Researcher: The target is an Hpt domain-containing protein from unclassified Betaproteobacteria: MKSFATVVASEMTRMPPARPHTYNDFDLAAVRDVIGERPDVLLELVMLANKVGGEQMAEVNASAAARDLARLRFAAHNLRNTLTFLHATKAMAVAERVESLATHHEYVIPSELLMQLNVAFEDVLADLSYFFQFES

The starting nanobody, numbered sequentially along its chain, is: QVQLVESGGGLVQAGGSLRLSCAASGYTSSILSTGWYRQAPGKERELVAGIRIGNGVTYYADSVKGRFTISRDNAKNTVYLQMNSLKPEDTAVYYCAARVDDPSLERYWGQGTQVTVSS

A model of the two together, with the target as the first chain:
């Protein structure tokens, strides 16, 4: 019978080709503070990032496509909070910029900024997965 | 429960090649990933190469890219590290380790195999 660890690993194994082994957005000391040397807690963190963060990222994309700035502000705020909890400071900064632009109503959200956020978020997921699989 | 046994280490001249094997035995549900790690005297253990079993995605340390290749033989439950163009800096004890899908979620380690690269 497959465990949560197997389900998460299976979902990650369906992902595209090899990821860089150099961390892009990962704070080892902060992650260790959260997980306390427990791989089960680390797995929960990986699952949180994938499920909750993934839903939040999808909501950012959907609200941007709908040109709904109030909805986008709320979605970007939620994603930023999740990234803050994960100590993913690079991705958090990009989410903050999206939130700020959506708040001011004076700018169309640049498609390049949204792409940057999506890439930054995927880098966070990849770094956490790598740490769980090989370095934790 | 899971036992990992490394083999294939030894003494080799610089520029030479070795192939390390990591054979898994014992009852296991699933191996999620297998990594080759090395530890030189006075240094911390470092990941050299890793493979995720489900999708075959591989990872390499920058110091070994293009020279080392990790692979898996599913039929024999064995993971290999092909090491080419060996350098004295590659001298270390090499360990394999596996993340297993069991309730502990612990990484299981082999005993290690010595690789020595002479000038």
């Amino acid at each position: 019978m497959k465990s949560f660890a197997t389900v998460v690993a299976s979902e990650m194994t369906r992902m595209p080709p090899a990821r860089p082994h150099t961390y892009n957005d990962f704070d080892l000391a902060a992650v260790r503070d959260v997980i306390g040397e427990r791989p089960d807690v680390l797995l929960e963190l990986v699952m949180l990032a994938n499920k909750v963060g993934g839903e939040q990222m999808a909501e950012v994309n959907a609200s941007a496509a709908a040109r709904d700035l109030a909805r986008l502000r709320f979605a970007a705020h939620n994603l930023r909070n999740t990234l803050t909890f994960l100590h993913a400071t690079k991705a958090m900064a990009v989410a903050e910029r999206v939130e700020s632009l959506a708040t001011h109503h004076e700018y169309v959200i640049p498609s390049e900024l949204l792409m940057q956020l999506n890439v930054a978020f995927e880098d966070v997921l990849a770094d956490l997965s790598y740490f769980f699989q090989f370095e934790s | 429960q899971v036992q990992l046994v490394e083999s294939g280490g030894g003494l080799v001249q610089a520029g030479g090649s070795l192939r390390l094997s990591c054979a898994a035995s014992g009852y296991t549900s699933s191996i999620l990933s297998t990594g080759w790690y090395r530890q030189a005297p006075g240094k911390e253990r470092e990941l050299v190469a890793g493979i995720r079993i489900g999708n075959g995605v591989t990872y390499y340390a920058d110091s070994v890219k293009g020279r080392f290749t990790i692979s898996r033989d599913n039929a024999k439950n064995t993971v290999y590290l092909q090491m080419n163009s060996l350098k004295p800096e590659d001298t270390a004890v090499y360990y394999c380790a596996a993340r297993v899908d069991d309730p502990s979620l612990e990484r299981y380690w082999g005993q290690g195999t010595q690789v020595t690269v002479s000038s």

Modeller: Every structure and every effect on binding here is a computational prediction, not a measurement.

Researcher: What does I51W do in the binder's CDR2?

Modeller: It is predicted to leave binding about the same. I51 only grazes target F134, while W51 hydrogen-bonds through its backbone to target Q133. The pose shifts, and among other changes binder S33 and Y37 each lose a hydrogen bond, so gains and losses may cancel. The starting design remains the incumbent.

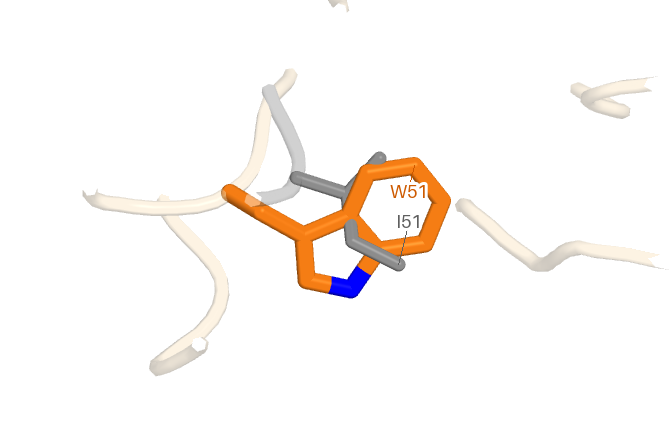
I51W, with the old side chain gray and the new one orange; target residues, blue in these close-ups, are too distant to appear. Only one of the repeated predictions is pictured each time, with dashes for its possible hydrogen bonds; the description keeps to bonds found in a majority of the models.

Researcher: And N55D+Y59E in CDR2, with R99W in CDR3?

Modeller: That set is predicted to weaken binding greatly, so the incumbent stays. N55 has no regular partner, but Y59 lies against target Y130 and F134, and R99 hydrogen-bonds to target F132 and S136. The variant has no reliable pose. Losing an aromatic contact and arginine's hydrogen bonds could explain that, though the replacements cannot be separated.

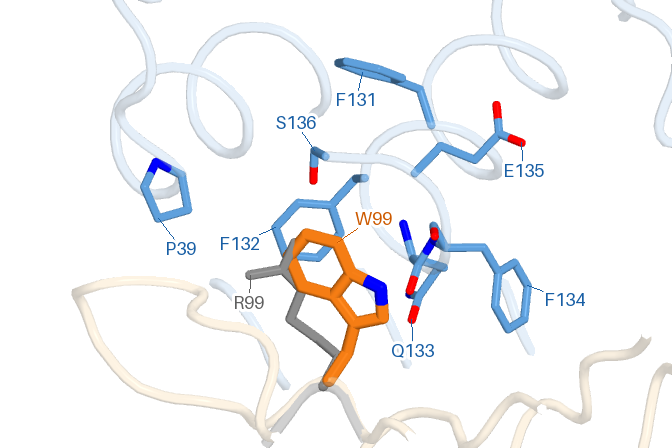
R99W, laid onto the earlier pose near target F132, Q133, F134 and S136.

Researcher: What about S33A+G50R+V57F, across CDR1 and CDR2?

Modeller: Binding is predicted to weaken sharply, and nothing is kept. S33 hydrogen-bonds to target Q133, which alanine's side chain cannot do. G50 just brushes target F134, where arginine might not fit, and V57 has no consistent contact. Without a trustworthy pose, these remain guesses.

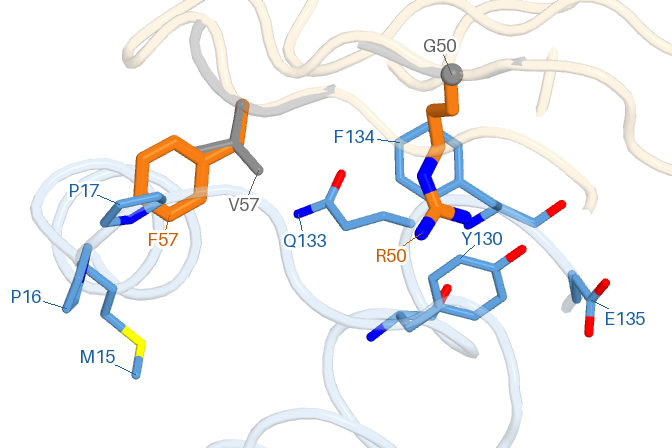
V57F and G50R, laid onto the earlier pose near target P17, Y130 and F134.

Researcher: How does L105F fare in CDR3?

Modeller: It is predicted to strengthen binding and becomes the incumbent. L105 rests on target P39, D40 and L43; F105 keeps these and adds F132. The larger ring probably covers this mostly nonpolar patch better. The pose also shifts, with binder R107 trading hydrogen bonds to the target's F132 and Q133 backbone for one to F134.

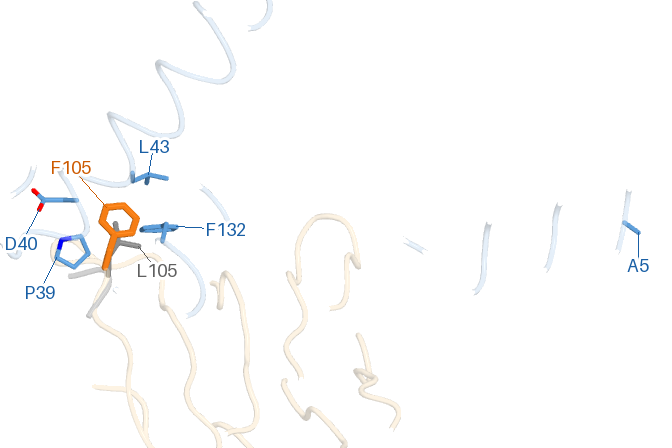
L105F beside target P39, D40, L43 and F132.

Researcher: What follows from L32I+R52F+F105V, one in each CDR?

Modeller: Together they are predicted to weaken binding severely, leaving the incumbent in place. L32 touches target F132, R52 hydrogen-bonds to target S129, and F105 covers the patch around target L43. No dependable pose emerges. Valine may be too short for that patch, but any of the replacements could contribute.

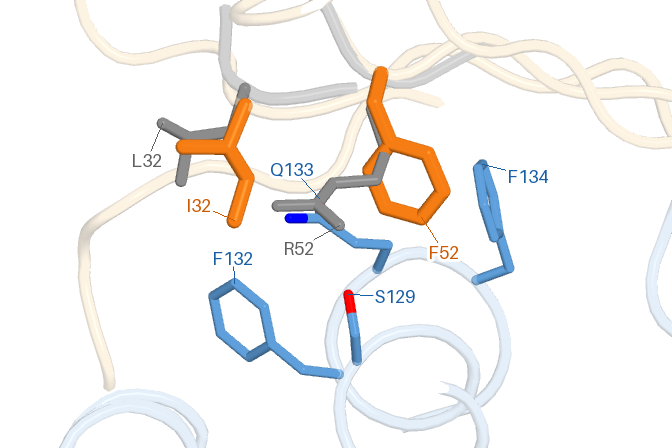
R52F and L32I, laid onto the earlier pose near target S129, F132, Q133 and F134.

Researcher: And T34M in CDR1 with R52V+V57R in CDR2?

Modeller: This combination is predicted to strengthen binding, and all three enter the incumbent. V52 gives up the hydrogen bond to target S129 but still sits against Q133 and F134. Where V57 had no stable partner, R57 forms a salt bridge with target E122 and leans on A126. M34, like threonine, hardly reaches target F134.

In the shifted pose, binder Y59 gains hydrogen bonds to the target's A126 and Y130 backbone, while S33 and R107 each lose one. Pairing opposite charges farther along the target helix is a plausible benefit, but it is not isolated.

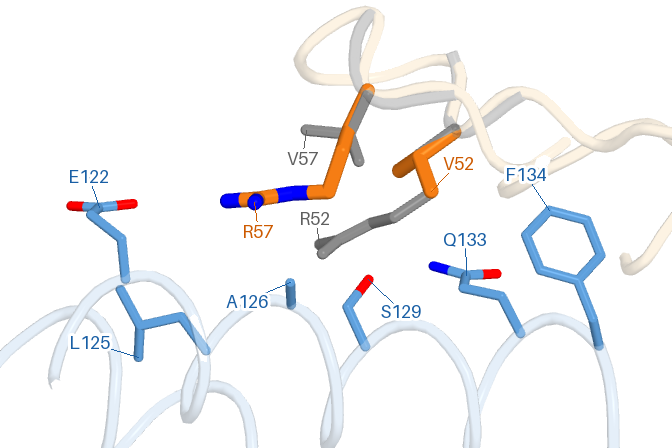
R52V and V57R near target E122, A126, S129, Q133 and F134.

Researcher: What does D101L+F105L do in CDR3?

Modeller: The pair is predicted to weaken binding heavily and is dropped. D101 has no lasting target contact, while F105 covers target P39, D40, L43 and F132. The variant finds no convincing pose. The starting design does adopt a pose with L105, so losing the aspartate may matter too, perhaps for the loop's shape.

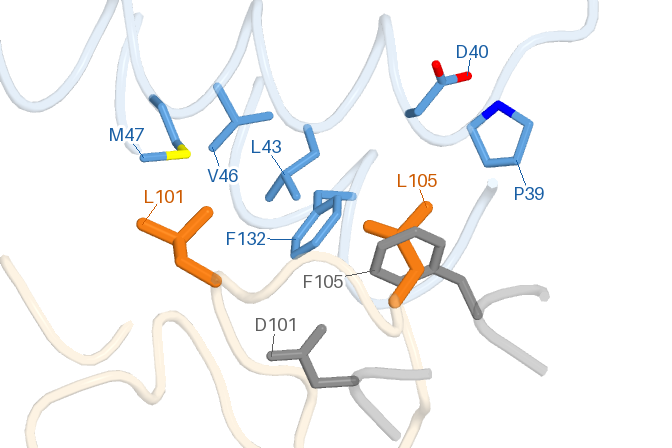
F105L and D101L, with target P39, D40, L43 and F132.

Researcher: How about L32K alone, in CDR1?

Modeller: It is predicted to weaken binding drastically, so the incumbent holds. L32 lies against target F132, and with lysine there is no credible pose. A charged tip is probably a poor match for this nonpolar contact.

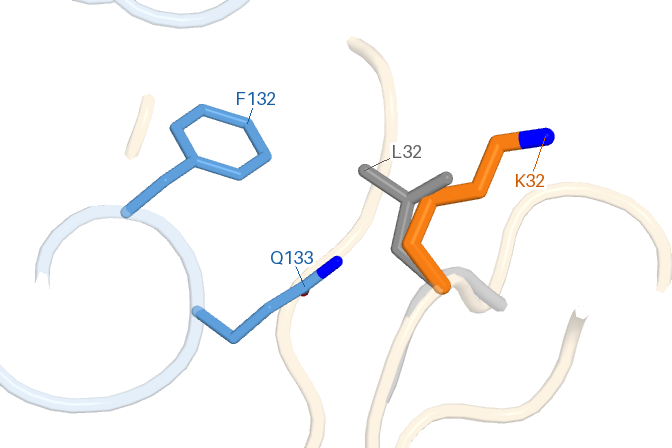
L32K, laid onto the earlier pose beside target F132 and Q133.

Researcher: What happens with Y59N in CDR2 and R107H+Y108F in CDR3?

Modeller: Again binding is predicted to weaken greatly, and none is retained. Y59 spans target A126, Y130 and F134, while R107 hydrogen-bonds to the target's Q133 backbone and touches F134. Y108 has no regular contact. Asparagine and histidine may lack the necessary reach, but the pose is too uncertain to tell.

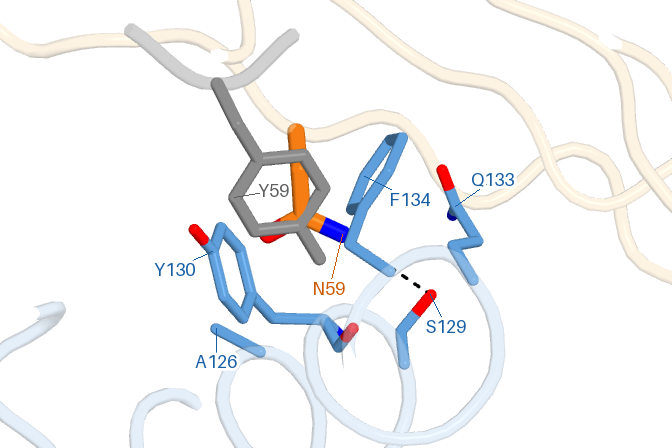
Y59N near target A126, Y130 and F134.

Researcher: And reverting with M34T in CDR1?

Modeller: Predicted binding is essentially unchanged, so the incumbent keeps M34. Either residue only skims target F134, though the pose shifts and binder R99 loses contact with target Q133. This suggests the earlier gain came mainly from R52V, V57R or both.

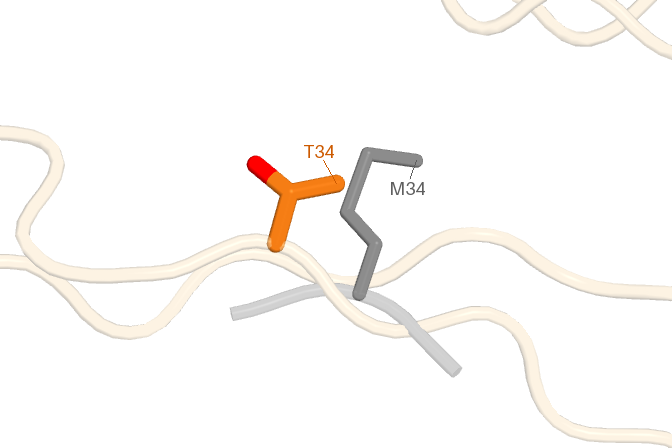
M34T, with no target residue near enough to draw.

Researcher: What about Y59H in CDR2 with Y108R in CDR3?

Modeller: They are predicted to weaken binding and are not carried forward. H59 still touches target Y130 and F134 but loses tyrosine's backbone hydrogen bonds and its contact with A126. Position 108 has no consistent partner either way. The shorter ring is the likelier cause, although an indirect effect of R108 is possible.

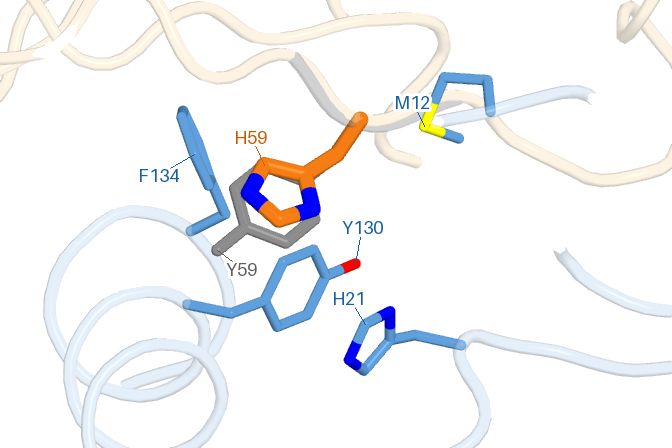
Y59H among target M12, H21, Y130 and F134.

Researcher: How does L32M in CDR1 fare with E106T in CDR3?

Modeller: These are predicted to strengthen binding, and both join the incumbent. M32 meets target F132 just as leucine does, and neither residue at 106 has a steady partner, so the contacts do not explain the gain. Flexible methionine might fit the ring better, or removing a negative charge near target D40 might help.

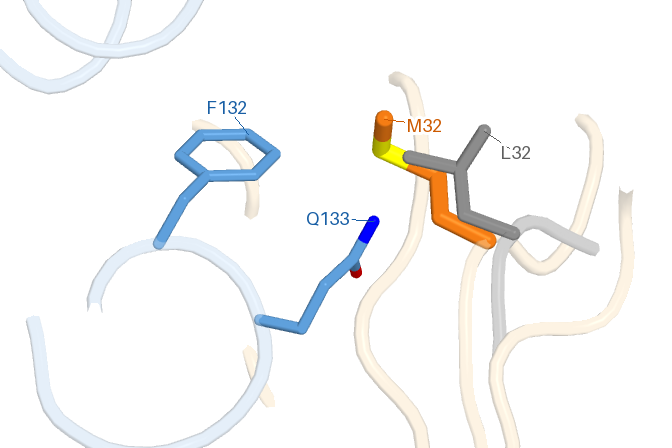
L32M beside target F132 and Q133.

Researcher: And S33D in CDR1 with Y59F in CDR2?

Modeller: That pair is predicted to weaken binding sharply; the incumbent stands. S33 hydrogen-bonds to target Q133 and nestles against F134, where a charge may be costly. Phenylalanine keeps the ring of Y59 but lacks the hydroxyl for bonding to the target's A126 backbone. No reliable pose results, and either replacement could be responsible.

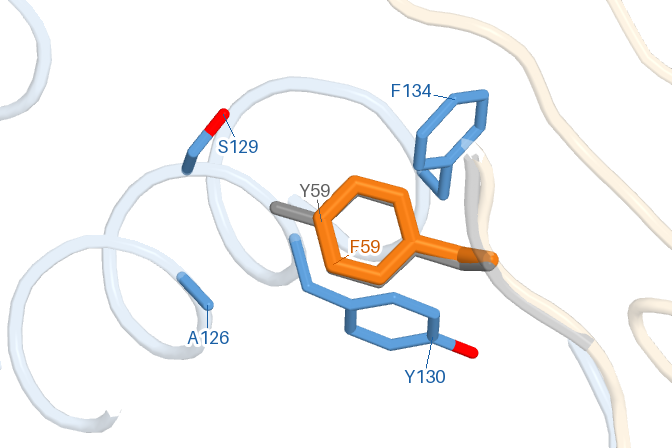
Y59F, laid onto the earlier pose near target A126, Y130 and F134.

Researcher: What does V52Q in CDR2 do with F105L in CDR3?

Modeller: Binding is predicted to weaken, so neither is kept. Q52 gains a hydrogen bond to target S129 but loses valine's contact with F134. L105 touches the same target residues as phenylalanine, perhaps less fully, and binder Y59 loses its packing against target A126. The result fits the earlier preference for F105, though V52Q may contribute.

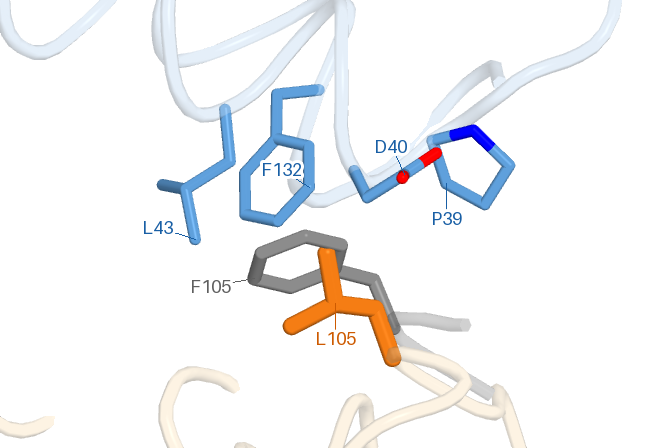
F105L beside target P39, D40, L43 and F132.

Researcher: And R107L+Y108R in CDR3?

Modeller: This is predicted to weaken binding, and the incumbent is unchanged. R107 hydrogen-bonds to the target's Q133 and S136 backbone and lies against F134; neither L107 nor R108 holds a contact. The pose shifts, pulling binder M32 off target F132. Arginine probably suits the backbone carbonyls at the helix end, which leucine's side chain cannot bond to, though Y108R is never tested alone.

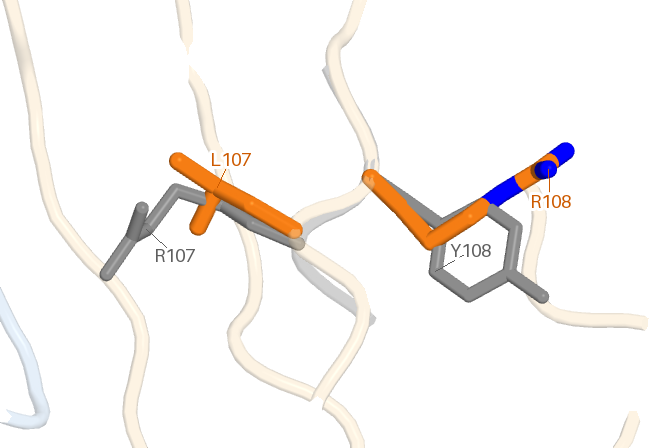
R107L and Y108R, with no target residue near enough to draw.

Researcher: Which design comes out best overall?

Modeller: The one carrying L32M+T34M+R52V+V57R+L105F+E106T. It is predicted to bind far more strongly than the start, with moderate confidence in its interface: QVQLVESGGGLVQAGGSLRLSCAASGYTSSIMSMGWYRQAPGKERELVAGIVIGNGRTYYADSVKGRFTISRDNAKNTVYLQMNSLKPEDTAVYYCAARVDDPSFTRYWGQGTQVTVSS

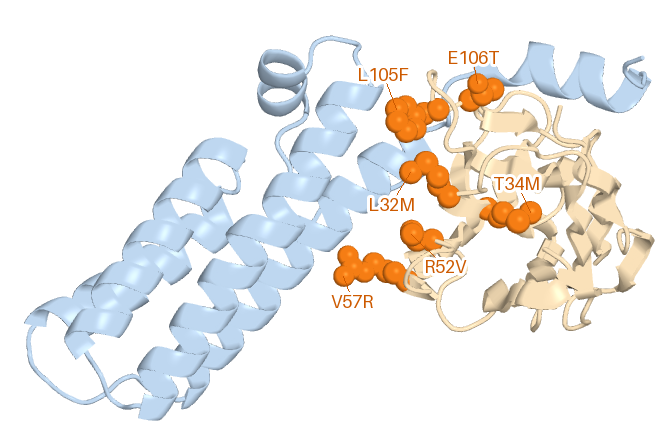
The final complex, with the target pale blue, the binder pale orange and side chains that differ from the start as orange spheres.

Researcher: What does this target want from a binder?

Modeller: The predictions favor covering its C-terminal helix, especially Y130, F132 and F134, and the neighboring patch around L43. On the binder, that means phenylalanine at 105 and an uncharged, nonpolar side chain at 32, both against target F132. Framework L47 also touches target Y130 and F134, and Y37 bonds to the F134 backbone, though neither is varied.

Evidence from combined replacements favors small, polar S33 at target Q133, tyrosine at 59 for both ring and hydroxyl, and valine at 52 together with an arginine at 57 that reaches target E122. It also favors arginines at 99 and 107, bonding to the target backbone around the helix end. Position 34 accepts either threonine or methionine.

The clearest thing to avoid is lysine at 32. The predictions also caution against shrinking 105, replacing Y59, putting a charge at 33 or giving up the CDR3 arginines.